Biochemist: The target is the bacterial toxin RelE: MYELRYSNQFKRQYKKLRCSGRKRIVNELSAVVSLLAKGAVLPDKYHNHKLTGDLKNCWECHIAPDWLLFYKIYGDIVVLELVAMGSHGNLFK

The starting binder is a nanobody: QVQLVESGGGLVQAGGSLRLSCTASGYISSFNLMAWYRQAPGKERELVAAIVSDNTTVYADSVKGRFTISRDNTKNTVSLQMDSLKPEDTAVYYCNALRISDDDMPLEDFWGQGTQVTVSS

Computed backbone of the complex, before any changes:
Amino acid sequence: MYELRYSNQFKRQYKKLRCSGRKRIVNELSAVVSLLAKGAVLPDKYHNHKLTGDLKNCWECHIAPDWLLFYKIYGDIVVLELVAMGSHGNLFK
Amino acid sequence: QVQLVESGGGLVQAGGSLRLSCTASGYISSFNLMAWYRQAPGKERELVAAIVSDNTTVYADSVKGRFTISRDNTKNTVSLQMDSLKPEDTAVYYCNALRISDDDMPLEDFWGQGTQVTVSS
């Protein structure tokens, strides 16, 4: 069981997503977050994979074609970052 | 307030079947995820199966093909059909429910008291 923490960018992007009326994508995000909180292996449809390079212990999965979820594992804490395609924000501010 | 009530535990012979059921009560909206965990003596509690609101399911490797989780969102119930039971499945089984607020994604985690499953050889 992980403790989840949401970045400031996650909170801003989630507010935009929720207000956009795209409920299916909100439901997919909630499903992934729920599974991550339980330490479950994500279903293949989310294309979950570990990132390489300078983003050590960082993972990416696809909530929708235009929405990505990044998460980083710090022991029993997982920090979550949400990115809309075309966003120019830095990960994990 | 959410309360989770388990039923269906008991003693069964190896190769047999049991069906566990868990009903949520109190004031309640749809859960994002419901799950079954188990804890054998001297072991850590482990996830057995989970089901999310879209009926996507995940299973521990040790139970795949033998156990089936299902959810009735209208009644806020989750069931675990356990077939081909083995003595290694002997444990206390716990119902779990997770709710995520739509506003800012805080997690609420709810647990039942557990029900004993004993599989004799």
């Amino acid at each position: 069981m992980y403790e989840l923490r949401y970045s400031n960018q996650f909170k801003r992007q989630y507010k935009k997503l929720r207000c956009s009326g795209r409920k299916r994508i909100v439901n997919e995000l909630s499903a992934v977050v729920s599974l991550l909180a339980k330490g479950a292996v994500l279903p293949d449809k989310y294309h979950n994979h570990k990132l390489t390079g300078d983003l050590k212990n960082c993972w990416e999965c696809h909530i929708a074609p235009d929405w990505l979820l990044f998460y980083k594992i710090y022991g029993d804490i997982v920090v979550l970052e949400l990115v809309a395609m075309g966003s120019h924000g830095n990960l994990f501010k | 307030q959410v309360q989770l009530v388990e039923s269906g535990g008991g003693l069964v012979q190896a190769g047999g079947s049991l069906r566990l059921s868990c009903t949520a009560s109190g004031y309640i909206s749809s859960f994002n995820l419901m799950a079954w965990y188990r804890q054998a003596p001297g072991k850590e509690r482990e996830l057995v199966a989970a089901i999310v609101s879209d009926n996507t399911t995940v299973y521990a490797d040790s139970v795949k093909g033998r156990f089936t989780i299902s959810r009735d969102n209208t009644k806020n119930t989750v069931s675990l059909q356990m077939d081909s039971l083995k003595p290694e499945d002997t444990a206390v089984y716990y119902c779990n429910a997770l709710r995520i607020s739509d506003d800012d994604m805080p997690l609420e985690d709810f647990w039942g008291q557990g029900t004993q499953v004993t599989v004799s050889s």

How does it sit?

Structural biologist: All structures and binding effects here are computed, not measured. Numbering runs sequentially along each chain. The nanobody covers the target helix bearing Ser30, Val33, Ser34 and Leu35. CDR2 lies toward target Pro43 and Lys45, while CDR3 engages target Lys38 and reaches across to Tyr6, Phe10 and Tyr14.

Biochemist: The first trial is D102L, in CDR3, where the aspartate's backbone hydrogen-bonds to target Tyr14 and Arg18. Is the variant predicted to bind less well?

Structural biologist: No, far better, and it becomes the best design so far. Leu102 nestles against target Tyr6, Tyr14, Leu29 and Val33, while binder Met105 withdraws from that patch. Burying a leucine among these hydrophobic side chains probably outweighs the lost hydrogen bonds.

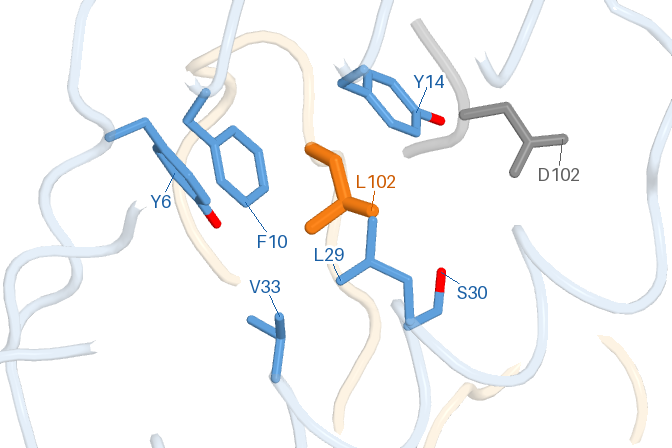
D102L near target Tyr6, Tyr14, Leu29 and Val33, with the old side chain gray, the new one orange and target residues blue. These views use one predicted model apiece and draw its polar contacts as dashes; the discussion ignores those that don't recur across predictions.

Biochemist: Next is S30R/L102V. Binder Ser30, in CDR1, has no lasting contact, and Leu102 occupies that patch. Predicted verdict?

Structural biologist: Strongly detrimental, so we keep the D102L design. No reliable bound arrangement emerges. Valine may be too short for the patch, but the arginine could also be responsible.

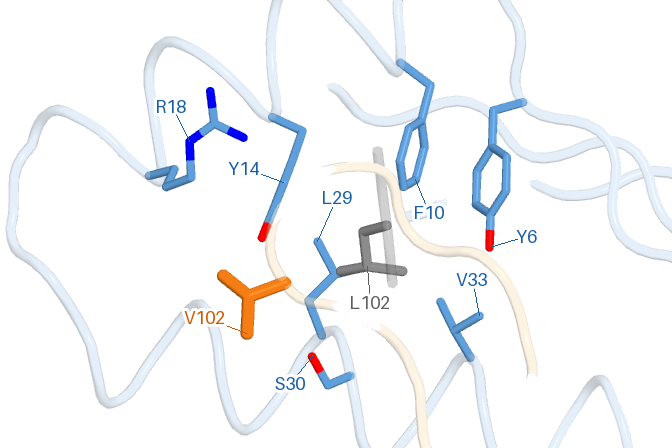
L102V near target Tyr6, Tyr14, Leu29 and Val33.

Biochemist: L102E/D103E/M105L changes Leu102 again, along with Asp103, which touches target Tyr14 and forms a salt bridge with Arg18, and the now disengaged Met105. How does it stack up in the predictions?

Structural biologist: Far behind the best design so far. Binder Leu105 reaches target Tyr6, Phe10 and Tyr14, but Glu102 offers only a backbone hydrogen bond to Tyr14, and Glu103 loses the salt bridge. A charge probably suits the hydrophobic patch poorly, though the replacements cannot be separated.

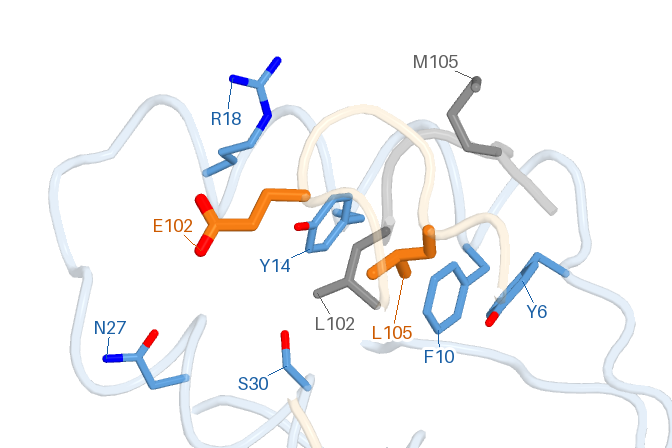
L102E and M105L near target Tyr6, Phe10 and Tyr14.

Biochemist: In V58T/N96W/S101D, CDR2's Val58 starts against target Leu35 and Pro43, while in CDR3 Asn96 hydrogen-bonds to target Lys38 and Ser101 grazes target Tyr6. Is a tighter hold expected?

Structural biologist: Seemingly not; its grip loosens greatly, leaving no dependable model of the complex. Threonine brings a hydroxyl to a nonpolar contact and tryptophan may crowd target Lys38, but neither can be singled out.

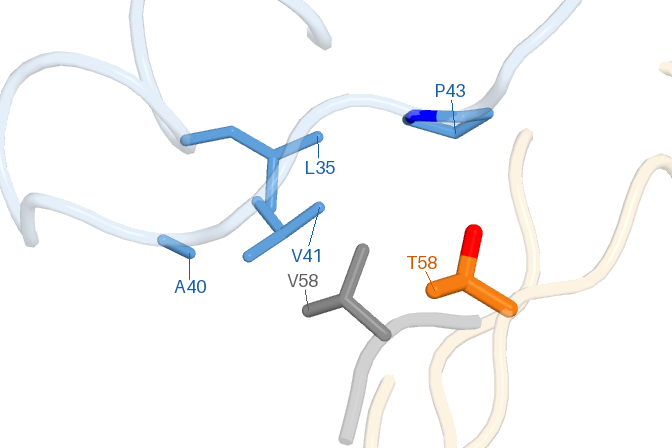
V58T near target Leu35 and Pro43.

Biochemist: L102Y puts an aromatic ring in place of the leucine in the hydrophobic patch. Is it predicted to bind less well?

Structural biologist: Yes, much less well. Tyr102 lies against target Arg18 and Val26 instead, with hydrogen bonds involving Tyr14 and the Arg18 backbone. It seems too large for leucine's spot, and the new bonds apparently cannot compensate.

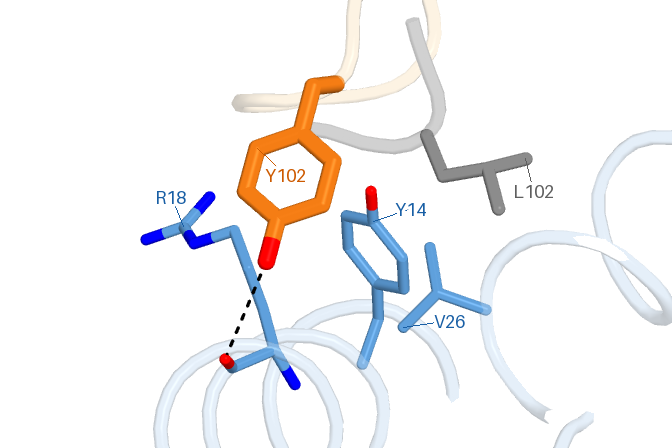
L102Y near target Tyr14, Arg18 and Val26.

Biochemist: Now N32R/L98I. CDR1's Asn32 brushes target Ser30 and Ser34, and CDR3's Leu98 rests on target Ser34 and Lys38. What is the computed verdict?

Structural biologist: Strongly detrimental. Arg32 hydrogen-bonds to target Asn27 and Ser30, and Ile98 keeps leucine's partners. Some neighbouring contacts shift, with binder Leu33 leaving target Lys38, but they do not readily explain so large a drop.

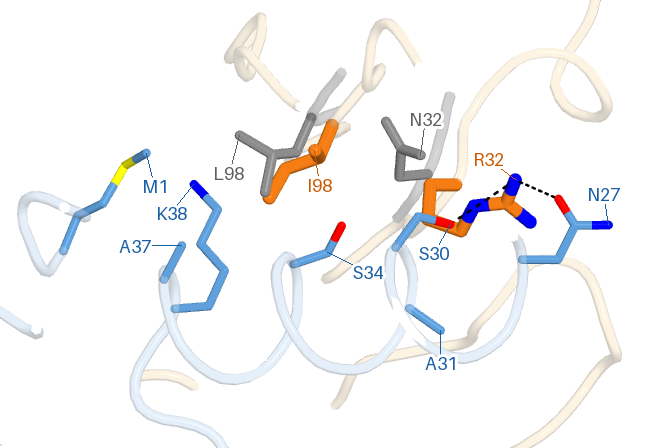
N32R and L98I near target Asn27, Ser30, Ser34 and Lys38.

Biochemist: D54N/L98N alters Leu98 again, plus CDR2's Asp54, which pairs with target Lys45 but sits near the like-charged Glu28. Where do the predictions place it?

Structural biologist: Far behind. Asn54 trades the salt bridge for hydrogen bonds to target Glu28 and Tyr46. Asn98 retains target Lys38 but loses Ser34, and CDR3 lets go of target Met1. Losing leucine's nonpolar bulk may be the cost, though either replacement could contribute.

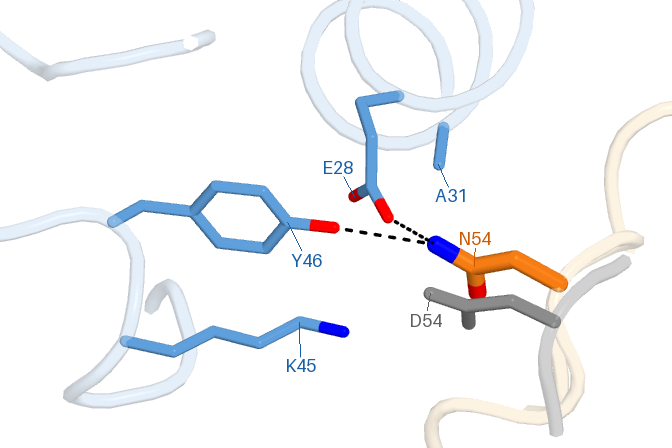
D54N near target Glu28, Lys45 and Tyr46.

Biochemist: D54K alone reverses the charge between target Glu28 and Lys45. Does it hold on more tightly in the model?

Structural biologist: Seemingly not; its grip stays similar, and Asp54 stays. Lys54 finds no lasting partner, and binder Thr56 loses target Pro43 and Lys45. Perhaps removing the repulsion from Glu28 offsets losing the salt bridge.

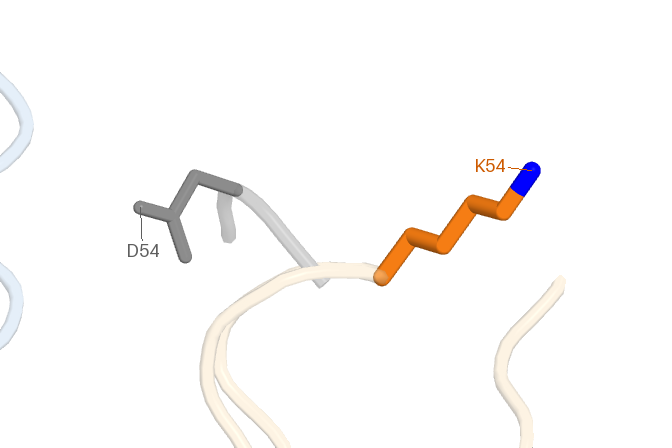
D54K, with no target residue close enough to be drawn.

Biochemist: I100V shortens a CDR3 side chain lying on target Val33 and Ser34. Is it expected to bind less well?

Structural biologist: No, about as well, though it is not carried forward. Val100 keeps target Ser34 but loses Val33, while binder Ser101 gains a backbone hydrogen bond to target Tyr6. These changes may balance.

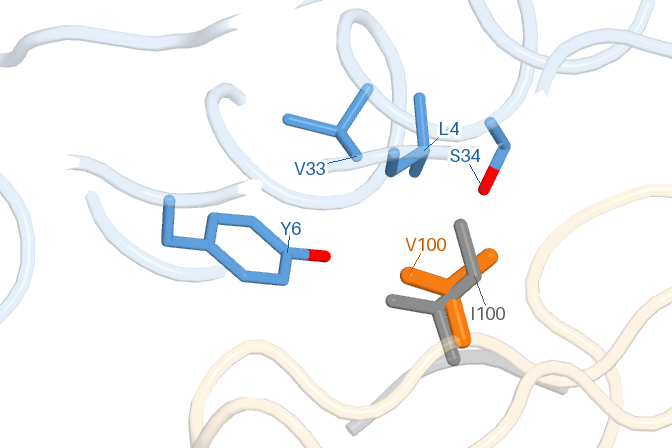
I100V near target Tyr6, Val33 and Ser34.

Biochemist: D104N/L107A is also in CDR3. Asp104 has a salt bridge to target Lys11, and Leu107 leans on target Met1. Predicted verdict?

Structural biologist: Beneficial, making this the best design so far. Asn104 only skims target Tyr6 and Lys11, and Ala107 scarcely reaches Met1, which binder Leu98 now contacts. The smaller side chain may let the loop settle better, but this pair alone cannot show which replacement helps.

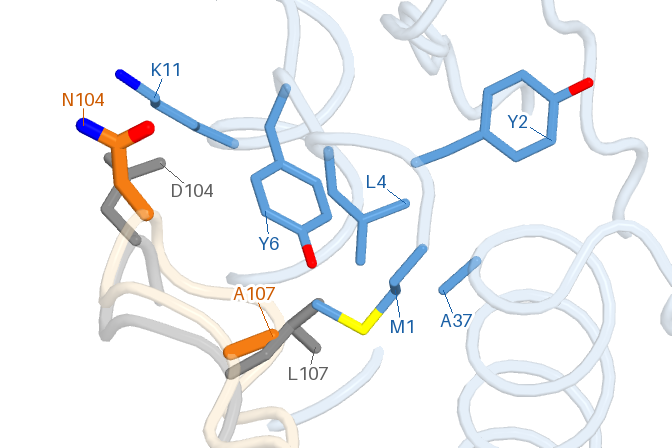
D104N and L107A near target Met1, Tyr6 and Lys11.

Biochemist: A107L restores leucine where alanine grazes target Met1, keeping Asn104. How does its predicted binding compare?

Structural biologist: It falls behind, so Ala107 stays. Leu107 touches target Met1 and Leu4, yet the added contact does not pay off. That isolates a benefit from alanine, possibly because bulk here hinders the loop's fit.

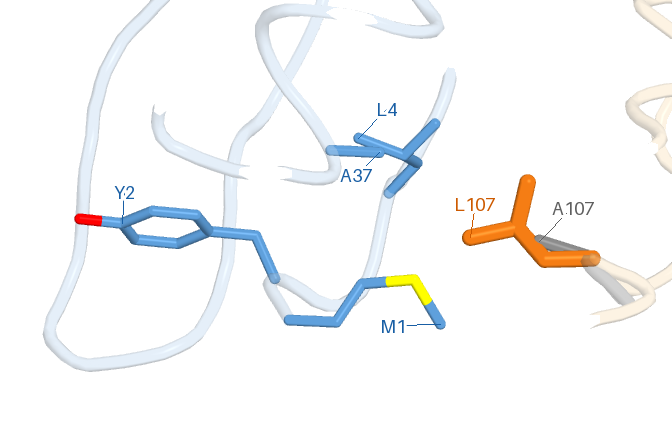
A107L near target Met1 and Leu4.

Biochemist: Consider I100V/M105G. Ile100 now touches target Ser30 and Val33, and Met105 still has no regular partner. Is a tighter hold predicted?

Structural biologist: Seemingly not; the grip stays similar, and neither replacement is kept. Val100 shifts to target Ser34, binder Ser101 again bonds to target Tyr6, and Gly105 makes no lasting contact. The methionine appears dispensable with Leu102 in the patch.

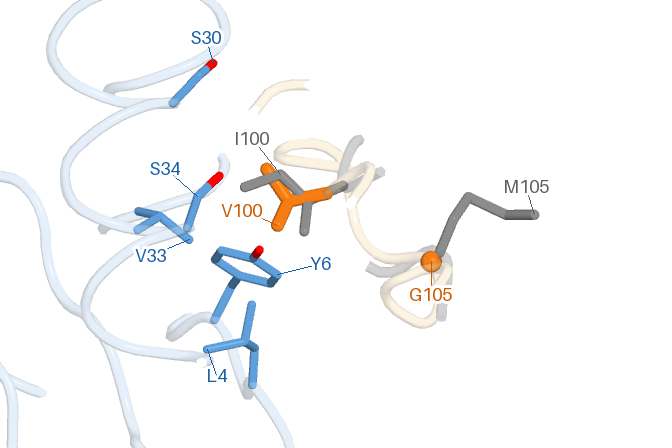
I100V and M105G near target Tyr6, Ser30, Val33 and Ser34.

Biochemist: In L98A/D109E, Leu98 starts against target Met1, Ser34 and Lys38, while CDR3's Asp109 touches Met1 and forms a salt bridge with Lys38. Does the model have it binding less well?

Structural biologist: Yes, less well. Glu109 preserves aspartate's contacts, but Ala98 hardly reaches target Met1 and Lys38, and binder Asp54 and Thr56 lose their bonds to target Lys45. The space left by leucine is a plausible cause, although it is not tested alone.

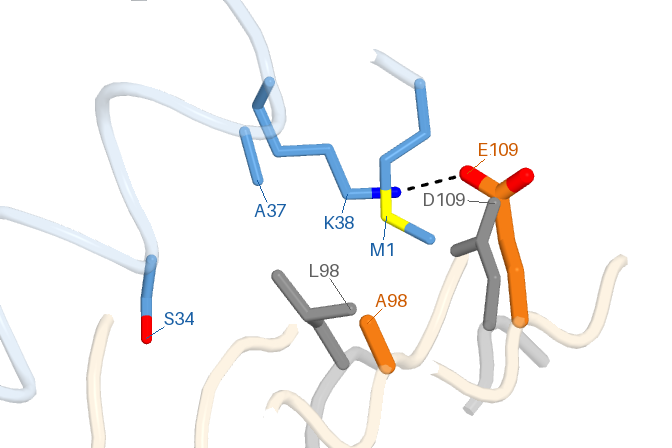
L98A and D109E near target Met1, Ser34 and Lys38.

Biochemist: Then N32H/V58D/N96Q. Binder Asn32 brushes target Ser30 and Ser34, Val58 covers target Leu35 and Pro43, and Asn96 bonds to target Lys38. Computed verdict?

Structural biologist: Strongly detrimental, with no trustworthy placement on the target. Aspartate would put a charge against nonpolar residues, and glutamine could misalign the hydrogen bond, but their shares are unknown.

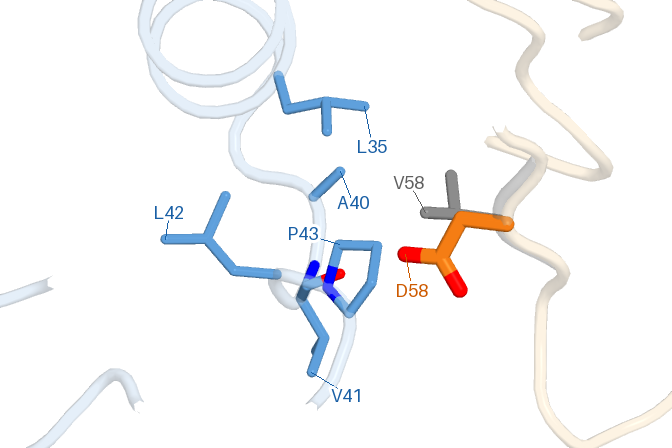
V58D near target Leu35 and Pro43.

Biochemist: L98P/D109E revisits the leucine and aspartate that both meet target Met1 and Lys38. How does it stack up in the predictions?

Structural biologist: Far behind, without a convincing bound structure. Since the milder L98A/D109E loss also involves Glu109, proline is the likely extra burden. It removes a backbone NH and may distort the base of CDR3.

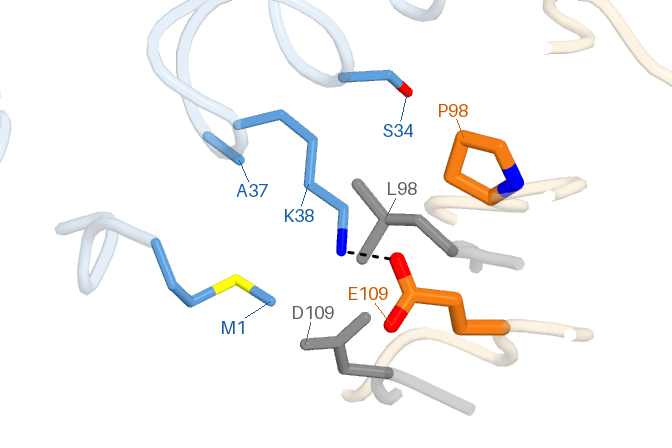
L98P and D109E near target Met1, Ser34 and Lys38.

Biochemist: L98R changes only that leucine, beside target Met1, Ser34 and Lys38. Is it expected to hold on more tightly?

Structural biologist: Seemingly not; its grip loosens sharply, and the binder cannot be placed reliably. A long, positive side chain next to target Lys38 probably brings both crowding and repulsion.

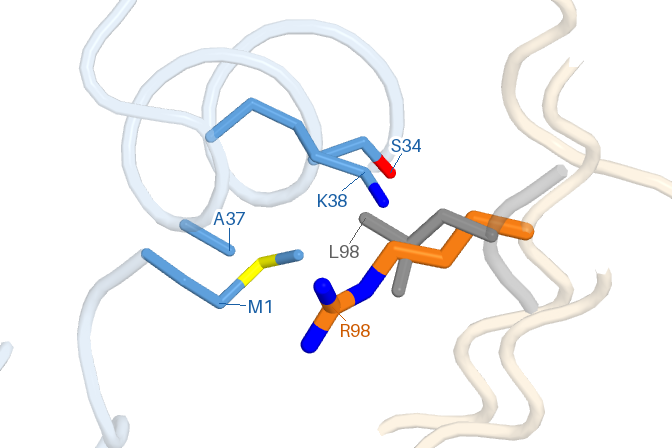
L98R near target Met1, Ser34 and Lys38.

Biochemist: Now S53H/I100V/N104D. CDR2's Ser53 has no consistent contact, Ile100 touches target Ser30 and Val33, and Asn104 skims target Tyr6 and Lys11. Is it predicted to bind less well?

Structural biologist: No, it binds better in the model, and all three replacements are kept. His53 lies against target Asn27 and Glu28 and hydrogen-bonds to the Asn27 backbone. Val100 retains isoleucine's partners, and Asp104 restores the salt bridge to target Lys11. I100V was neutral earlier, so the histidine or the salt bridge may explain the gain, but neither is isolated.

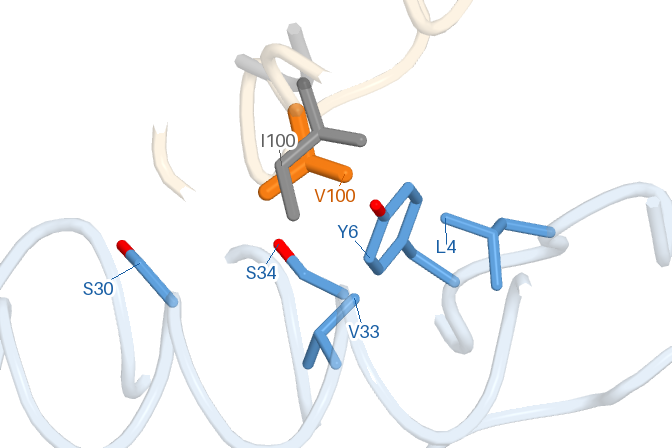
I100V near target Ser30, Val33 and Ser34.

Biochemist: Which design is best overall?

Structural biologist: That last one, carrying S53H/I100V/D102L/L107A relative to the start. Its interface is confidently modelled, and it is predicted to bind far better than the original.

Its sequence is: QVQLVESGGGLVQAGGSLRLSCTASGYISSFNLMAWYRQAPGKERELVAAIVHDNTTVYADSVKGRFTISRDNTKNTVSLQMDSLKPEDTAVYYCNALRVSLDDMPAEDFWGQGTQVTVSS

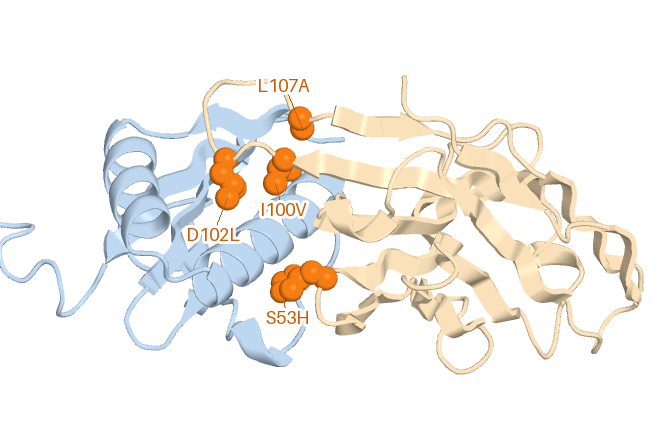
The final complex, with the target pale blue, the binder pale orange and side chains that differ from the start as orange spheres.

Biochemist: So what does this target want from a binder?

Structural biologist: The predictions favor, above all, a leucine at binder position 102, among target Phe10, Tyr14, Leu29 and Val33. Designs with acidic, smaller or aromatic residues there do much worse. They also favor Leu98 beside target Met1, Ser34 and Lys38, with binder Asn96 and Asp109 as polar partners for that lysine. Binder Leu33, Val52 and Val58 provide nonpolar cover around target Leu35, although these positions, like 96 and 109, are never varied alone.

At the edges, the favored design has His53 against target Asn27, Asp104 paired with target Lys11, and a small alanine at binder position 107. Binder position 100 accepts valine or isoleucine, 54 tolerates lysine, and 105 seems to need no side chain. The predictions argue against arginine or proline at 98, leucine's bulk at 107 and, more tentatively, polar residues at 58. Extra hydrogen bonds seem a poor trade for well-fitted hydrophobic contact.